Engineering a nanobody against a TetR family regulator

The target is a transcriptional regulator containing a TetR C-terminal domain of the Firmicutes type, and the sequence used here may represent just one domain of the protein. The site is a largely helical surface with a few loop residues, where charged side chains lie among hydrophobic ones.

Target sequence: MQNQSFVKNQSVENKLYEILKSLNDYFYENELGNFINRYFILPPEQFKEQLVQLCVESDKEIEKVLLKILSPEADKFISIDLIVASFFCHLDGMFLYMANYSREHYEKRLEEIWQVFWRGIQK

Starting nanobody sequence: QVQLQESGGGLVQAGGSLRLSCAVSGISIEYNYLYWYRQAPGKQRELVAIILRYDVKYYADSAKGRFTISRDNTKNTVYLQMDNLKPEDTAVYYCNAKRNYDDYWGQGTQVTVSS

Modelled complex:
């Protein structure tokens, strides 16, 4: 059933790609890269507590979405904990990358990161 | 060495409740995802619930509203509270941990729901 498996993988594949791309595009379009990089490296003390809380709540929501997409087919992928860890590392790396590069280089790197991520989570 | 041991199964009347426990050794449950699966005779094993970091939880449709997954990090133990049990919930229930590329399974605990 090659076509059925391919269609099903594309459905999960498309959902994950759209989440990654949409989150990165949102931050890029709103020029949030420098703000995010400052939070992860050296947050201003006056905002540190609020920024940490917002990050925790945002991460929870993203993780819930990933879980909902992956859980029905969890046996087809590496463990969800690795997928989540890799997803956030790639997302954070893109935030750093977009702060220093043109949109053209940003989009090229996003596609490169996506290819590694998608291939890497298959069993 | 990672080990999982389920307990708390048994015979219960329809509409009743059971609480399953999964004692885990060899890894911390706080930073790993823990799963409950079940397998009825002659059927494929199916996912029931997952618990993640920050107590984020997933439930299969068959479990939503009736089952609650939880954990006690100090005892390194995961629980599945099963309420309003139905005969179709009869199965062997398995605790599962996935760490990196490894799958760890317990022996399972039998849950039997009579009408």
């Amino acid at each position: 059933m090659q076509n059925q498996s391919f269609v099903k993988n594309q459905s999960v594949e498309n959902k994950l790609y759209e989440i990654l791309k949409s989150l990165n595009d949102y931050f890029y379009e709103n020029e949030l890269g420098n703000f995010i990089n400052r939070y992860f490296i050296l947050p201003p003390e006056q905002f540190k507590e609020q920024l940490v809380q917002l990050c925790v709540e945002s991460d929870k929501e993203i993780e819930k979405v990933l879980l909902k997409i992956l859980s029905p087919e969890a046996d087809k992928f590496i463990s969800i904990d690795l997928i989540v860890a890799s997803f956030f590392c790639h997302l954070d790396g893109m935030f750093l990358y977009m702060a220093n590069y043109s949109r053209e280089h940003y989009e090229k790197r996003l596609e490169e990161i996506w290819q590694v991520f998608w291939r890497g989570i298959q069993k | 060495q990672v080990q999982l041991q389920e307990s708390g199964g048994g015979l219960v009347q329809a509409g009743g409740s059971l609480r399953l426990s999964c004692a885990v050794s060899g890894i911390s449950i706080e930073y790993n995802y823990l799963y409950w699966y079940r397998q009825a005779p002659g059927k494929q094993r199916e996912l029931v619930a997952i618990i993640l970091r920050y107590d984020v939880k997933y439930y299969a449709d068959s479990a939503k509203g009736r089952f609650t997954i939880s954990r006690d990090n100090t005892k390194n133990t995961v629980y599945l509270q099963m309420d309003n049990l139905k005969p179709e919930d009869t199965a062997v229930y398995y605790c599962n941990a996935k760490r990196n590329y490894d799958d760890y399974w317990g022996q399972g605990t039998q849950v039997t729901v009579s009408s």

Residues are numbered sequentially along each chain, not by an antibody scheme. All structures and effects on binding are computed, and none has been tested by experiment.

In the starting model, the binder's CDR2 loop lies along the target helix from K60 to S71. CDR1 meets target E63, I80 and D81, CDR3 meets target I78 and S79, and the framework reaches target S71 and D75. Each variant mutates the best binder so far, called the baseline, and is compared with it.

L52P is predicted to weaken binding. The CDR2 leucine rests against target E63 and L67, whereas the proline variant cannot be placed reliably on the target. Proline restricts the backbone and lacks an amide hydrogen, so it may distort the loop.

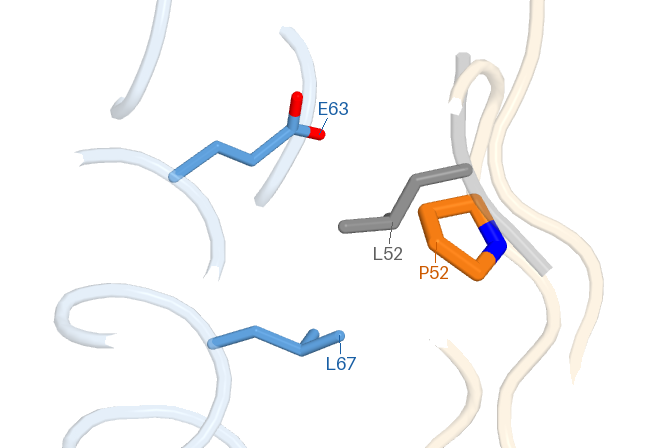
L52P beside target E63 and L67, with the old side chain in gray, the new one in orange and target residues in blue. Each close-up shows one of several predicted models, with close polar atoms joined by dashes; the description keeps to bonds found in a majority of the models.

L52E/K57Y/D103S scores below the baseline. Before mutation, binder K57 has no persistent contact and binder D103 only grazes target K123. The new pose is uncertain. A glutamate at position 52 could be repelled by target E63, although its effect cannot be separated from the others.

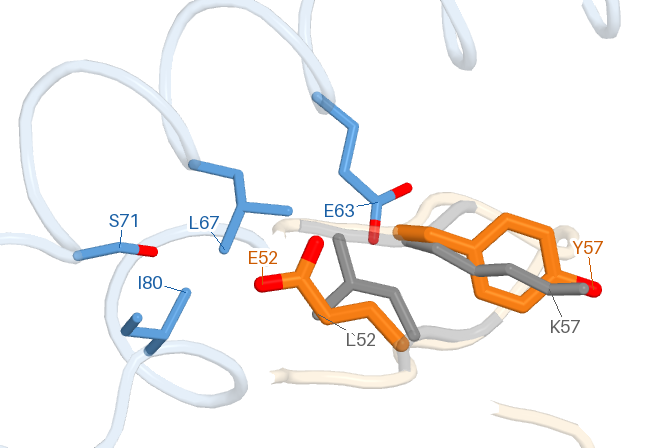
L52E and K57Y superimposed on the baseline pose, with target E63, L67, S71 and I80.

V56Y is expected to hurt binding. The binder's valine, in CDR2, sits against target K64. A tyrosine ring may be too bulky so close to the helix, but the model offers no dependable arrangement in which to check this.

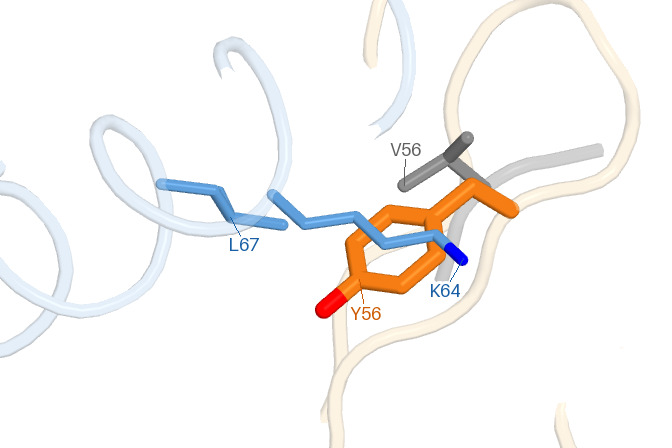
Binder mutation V56Y with target K64 and L67.

With L52V, the modelled interaction gets weaker. Valine keeps the hydrophobic character of the leucine that meets target E63 and L67, yet the complex becomes poorly defined. Valine branches right next to the backbone, a shape that may fit this part of CDR2 badly.

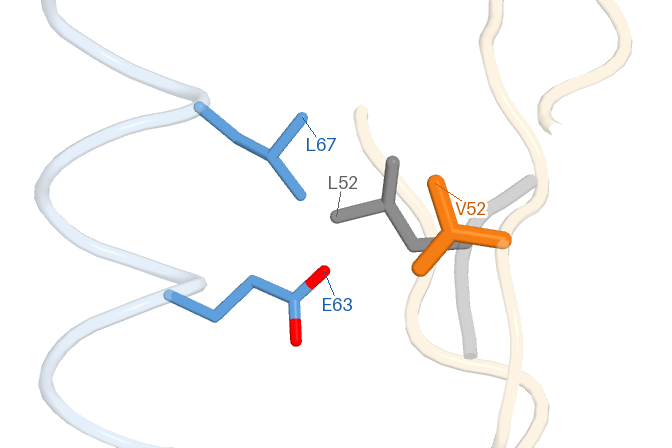
L52V next to target E63 and L67.

V56Q/Y58H/K98G is computed to be unfavorable. In the baseline, binder V56 touches target K64, binder Y58 covers target L67 and S71, and binder K98 meets target S79. The CDR2 replacements are more polar, and glycine removes a CDR3 side chain altogether. Lost packing is plausible, though the new contacts are unresolved.

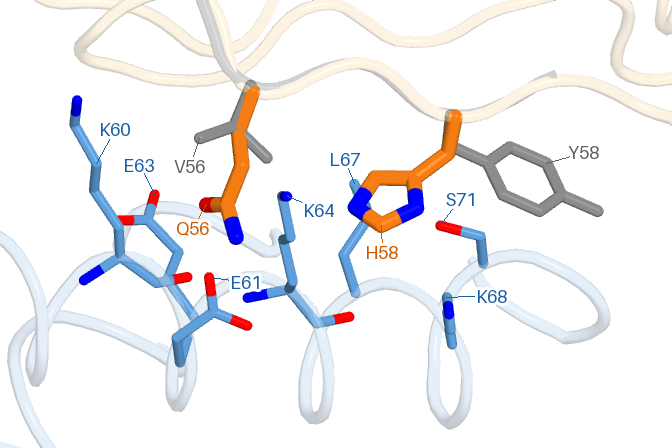
Y58H and V56Q overlaid on the baseline pose, with target residues including K64, L67 and S71.

N32Y leaves predicted binding about the same. The CDR1 asparagine only brushes target D81, and the tyrosine variant has no trustworthy pose to show whether the ring adds anything. The starting design remains the baseline.

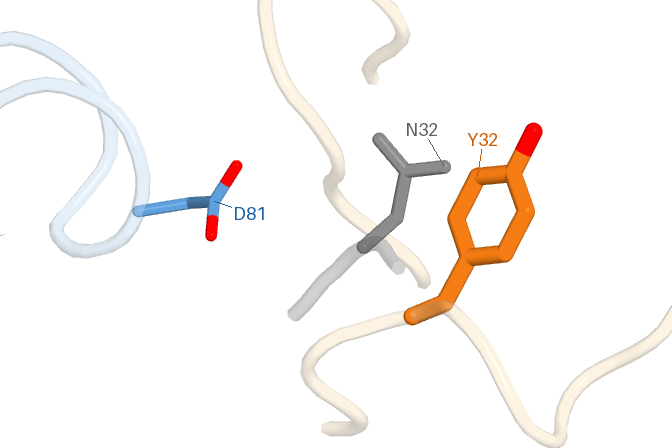
N32Y near target D81.

Y33D/I50K/Y101N is predicted to weaken binding. Binder Y33 hydrogen bonds to target E63 and lies against target I80 and D81, while binder I50 and Y101 meet target L67 and I78, respectively. The variant's placement is unclear, but each mutation has a possible cost: an acid between acids, a charge beside a leucine, and the loss of a ring beside an isoleucine.

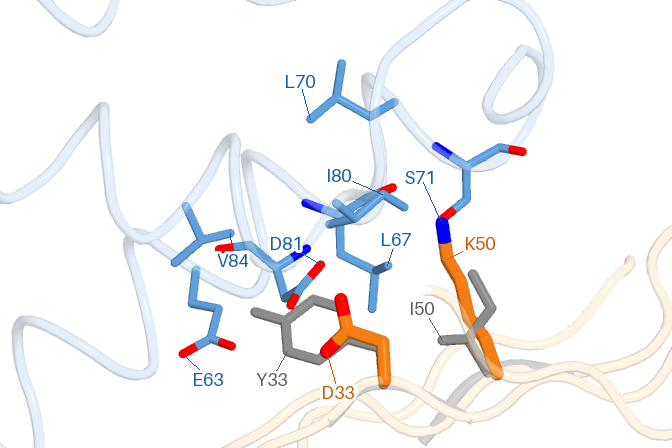
Y33D and I50K laid onto the baseline pose, with target residues including E63, L67, I80 and D81.

For Y54E/Y58I/N100D, the modelled interaction gets weaker. The original tyrosines lie along the target helix, at K60 and at L67 and S71, and binder N100 makes a backbone hydrogen bond with target S79. No reliable pose emerges. Removing aromatic surface while adding negative charge near a site that already carries acids may be responsible.

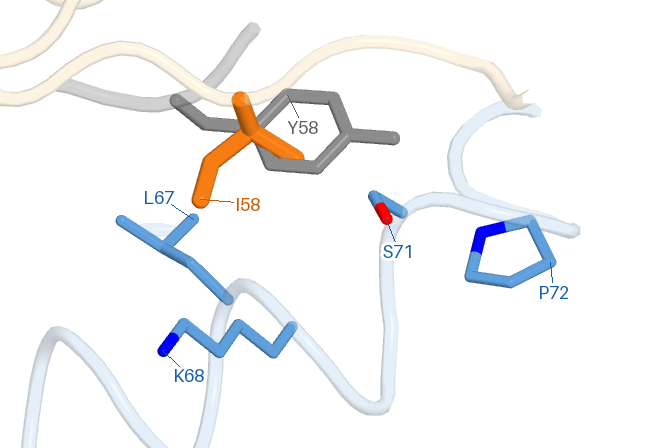
Y58I with target L67, K68, S71 and P72.

Y35V/Y54F/Y58R scores below the baseline. Binder Y35 initially just reaches target I80, while binder Y54 and Y58 rest on the helix. Phenylalanine preserves a ring, but valine shortens the reach of CDR1 and arginine brings charge toward target L67. With the new geometry unsettled, the loss cannot be assigned to any one mutation.

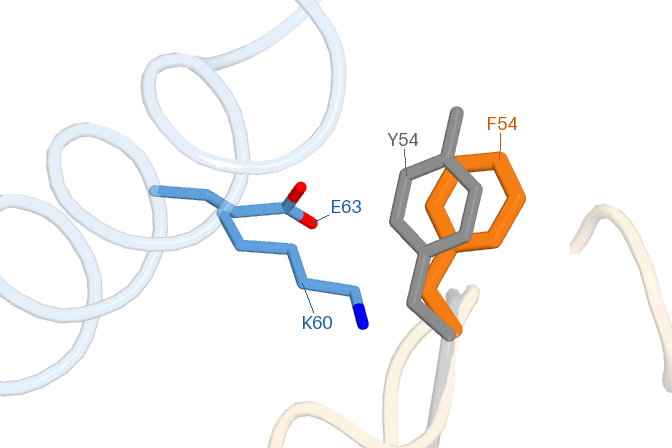
Y54F superimposed on the baseline pose, with target K60 and E63.

L52M/V56T/K98P is expected to hurt binding. Binder L52 originally meets target E63 and L67, binder V56 meets target K64, and binder K98 meets target S79. Where their replacements lie is uncertain. Methionine is more flexible than leucine, threonine makes a packing residue polar, and proline may bend CDR3, so any of them could contribute.

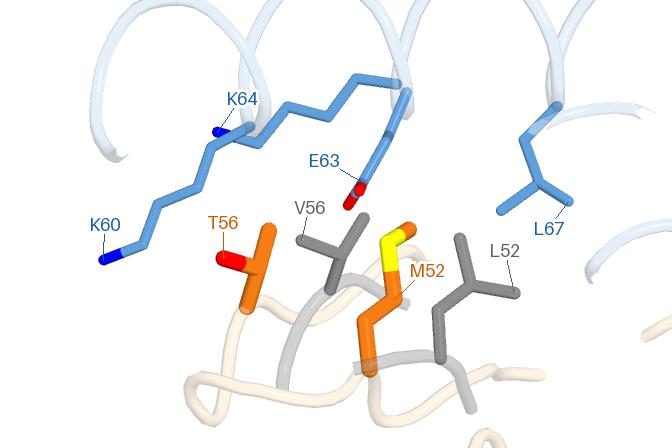
L52M and V56T with target K60, E63, K64 and L67.

L52A is predicted to strengthen binding. Alanine only skims target E63 and L67, where leucine packs against them, and the hydrogen bond from framework Y37 to target D75 disappears. The contacts therefore do not explain the gain. One possibility is that a small side chain lets CDR2 settle without the constraints of proline or valine. L52A enters the baseline.

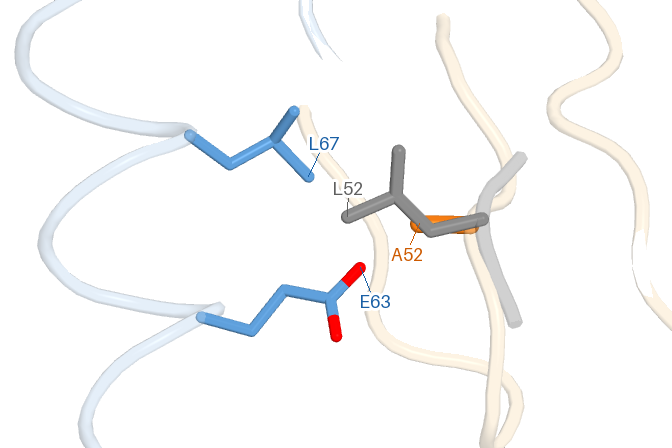
L52A beside target E63 and L67.

With Y58W, the modelled interaction gets stronger. In the current baseline, this CDR2 tyrosine lies against target L67, K68 and S71. Tryptophan keeps the contacts with L67 and S71 and exchanges K68 for P72. Its larger ring system probably suits the nonpolar surface offered by the leucine and proline at the end of the helix. Y58W is carried forward with L52A.

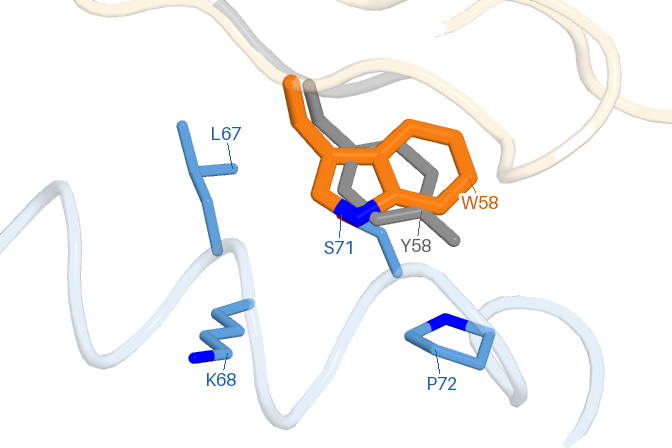
Y58W with target L67, K68, S71 and P72.

Y33M/A52R/N100M scores far below the baseline. Binder N100 has no lasting contact by this stage, but binder Y33 still hydrogen bonds to target E63 and covers target I80 and D81. Methionine lacks the hydroxyl for that bond, and arginine puts a long side chain where shrinking leucine to alanine is favorable. Both are plausible costs, though the model cannot settle on a pose that would show them.

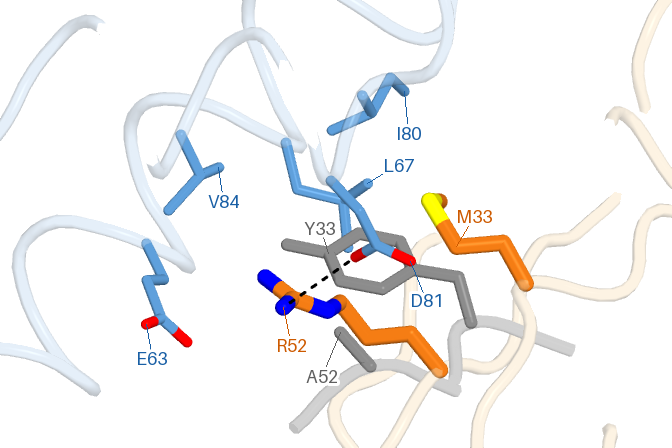
Y33M and A52R with target E63, L67, I80, D81 and V84.

E30S is computed to be roughly neutral. Neither glutamate nor serine at this CDR1 position makes a persistent contact with the target, which may be why removing the charge matters so little. The baseline keeps its glutamate.

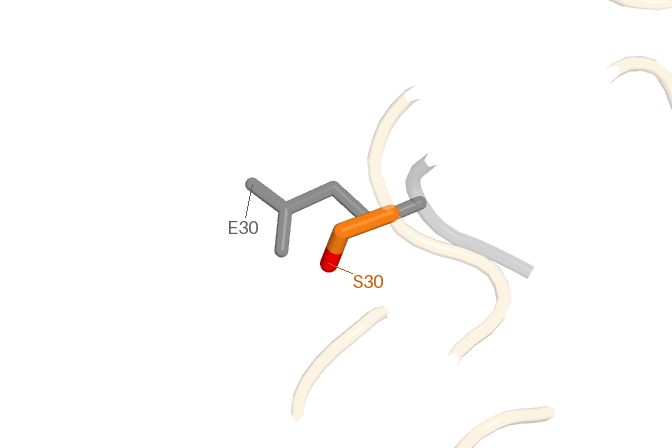
E30S, with no target residue near enough to be drawn.

A52L/Y54F/K98R is predicted to weaken binding greatly. In the baseline, binder Y54 rests on target V56 and K60, and binder K98 on target S79. The variant has no well-defined placement. Restoring leucine at position 52 reverses an earlier gain and is a likely contributor, but the lost hydroxyl at 54 and the bulkier charged group at 98 may also matter.

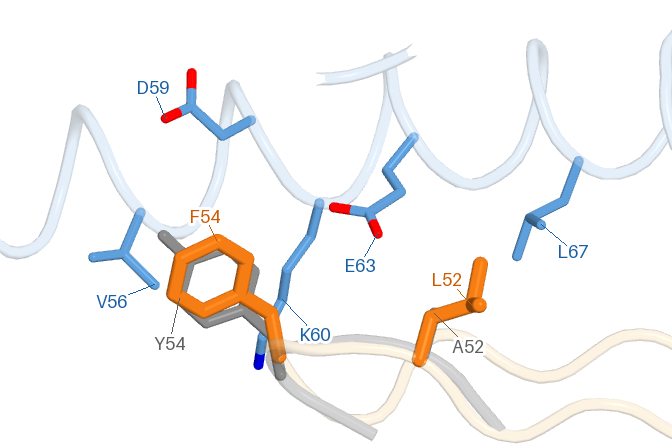
Y54F and A52L overlaid on the baseline pose, with target V56, D59, K60, E63 and L67.

I29V/Y31I/R53N is expected to help binding. The CDR1 positions 29 and 31 have no stable contact with the target before or after mutation. In CDR2, the arginine forms a salt bridge with target E63, whereas asparagine lies against that glutamate and forms hydrogen bonds with it, including one involving the backbone. A short, neutral amide may fit here more closely than a long, charged side chain. The contacts point to R53N, although it is not tested alone, and all three mutations join the baseline.

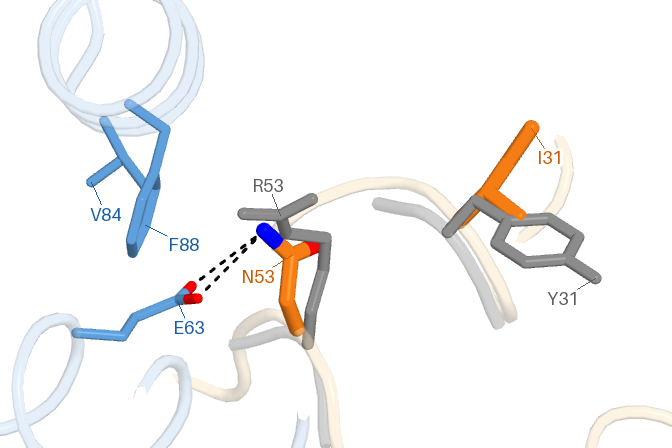
R53N and Y31I with target E63, V84 and F88.

K98Y/N100G/D103S scores above the baseline. All three positions lie in CDR3. Tyrosine takes over the lysine's contact with target S79, glycine lightly touches target S79 and L82 where asparagine has no lasting contact, and position 103 stays free of the target. Elsewhere, binder Y35 gains a hydrogen bond to target D81. The mutations may let CDR3 and neighboring CDR1 sit better on this stretch of the target, but their individual shares are unknown. They are retained together.

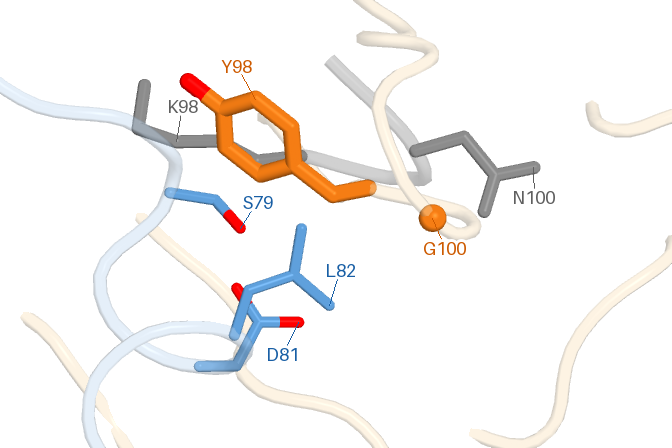
K98Y and N100G with target S79, D81 and L82.

Y33K is computed to be unfavorable. The CDR1 tyrosine hydrogen bonds to target E63 and lies against target I80, D81 and V84. Lysine forms a salt bridge with E63 and still meets I80 and D81, but it no longer reaches V84, and binder N53 loses both its hydrogen bonding and its packing with target E63. The new charge pair appears to come at the expense of a better arrangement around the same glutamate. Tyrosine stays in the baseline.

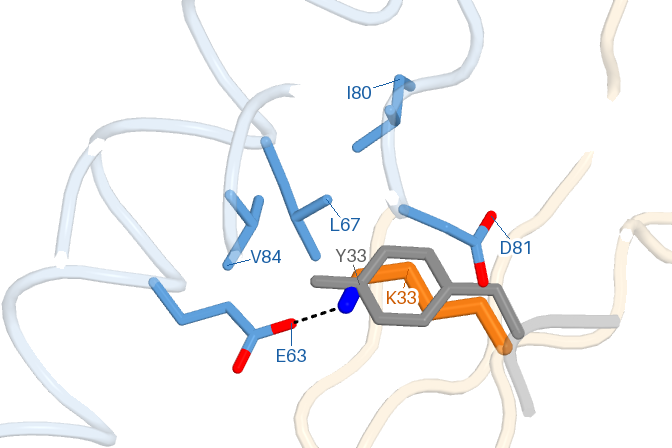
Y33K with target E63, L67, I80, D81 and V84.

With Y35W/N53R/G100I, the modelled interaction gets much weaker. In the baseline, binder Y35 hydrogen bonds to target D81, binder N53 holds target E63, and binder G100 grazes target S79 and L82. The variant cannot be positioned with confidence. Every replacement is larger, and two alter hydrogen-bonding groups, so crowding and lost polar contacts are both reasonable explanations.

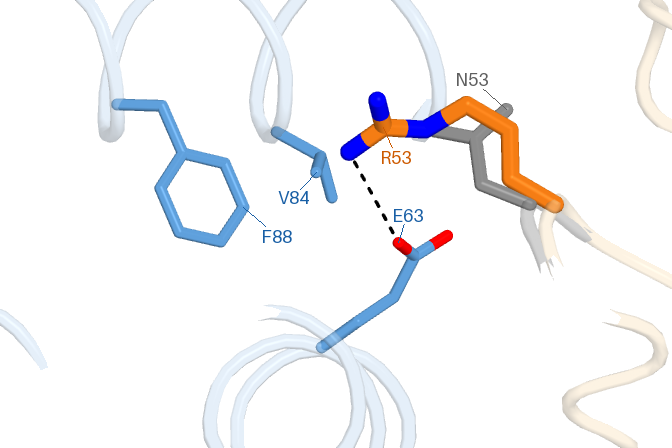
N53R with target E63, V84 and F88.

The best design overall is I29V/Y31I/L52A/R53N/Y58W/K98Y/N100G/D103S. It scores far above the starting nanobody, and its interface is predicted with confidence.

Final nanobody sequence: QVQLQESGGGLVQAGGSLRLSCAVSGISVEINYLYWYRQAPGKQRELVAIIANYDVKWYADSAKGRFTISRDNTKNTVYLQMDNLKPEDTAVYYCNAYRGYDSYWGQGTQVTVSS

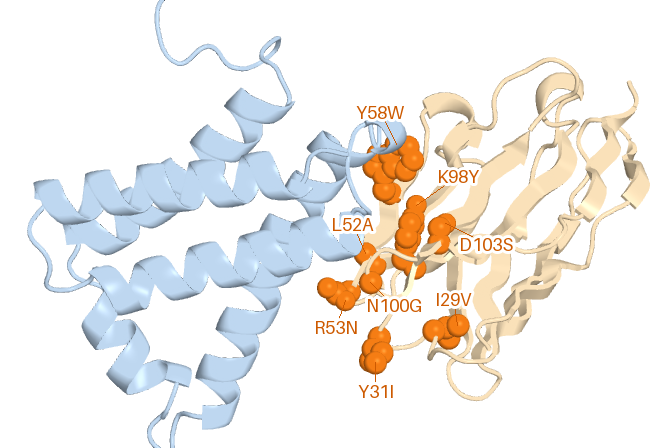
The final complex, with the target in pale blue, the binder in pale orange and the side chains that differ from the start as orange spheres.

The predictions favor a binder that surrounds target E63 with neutral hydrogen-bonding groups and covers the nearby surface with aromatic rings. Binder Y33 and N53 engage that glutamate, with Y33 also lying on target I80, D81 and V84, and binder Y35 hydrogen bonds to target D81. Along the helix, the favored CDR2 has tyrosine at 54 against target V56, D59 and K60, a compact valine at 56 against target K60, E63, K64 and L67, and tryptophan at 58 over target L67, S71 and P72. Framework L47 also meets target S71. In CDR3, tyrosines at 98 and 101 cover target I78, S79 and L82, with glycine at 100 between them.

Among the residues tried at binder position 52, the predictions prefer alanine to leucine, valine or proline. They also disfavor a bulky tyrosine at 56 and lysine at 33. Less directly, because the evidence comes from combined mutations, they argue against arginine at 53, new acidic residues at the interface, and the loss of a large ring at 58. On this target, close fit and hydrogen bonding appear to count for more in the models than a salt bridge to E63.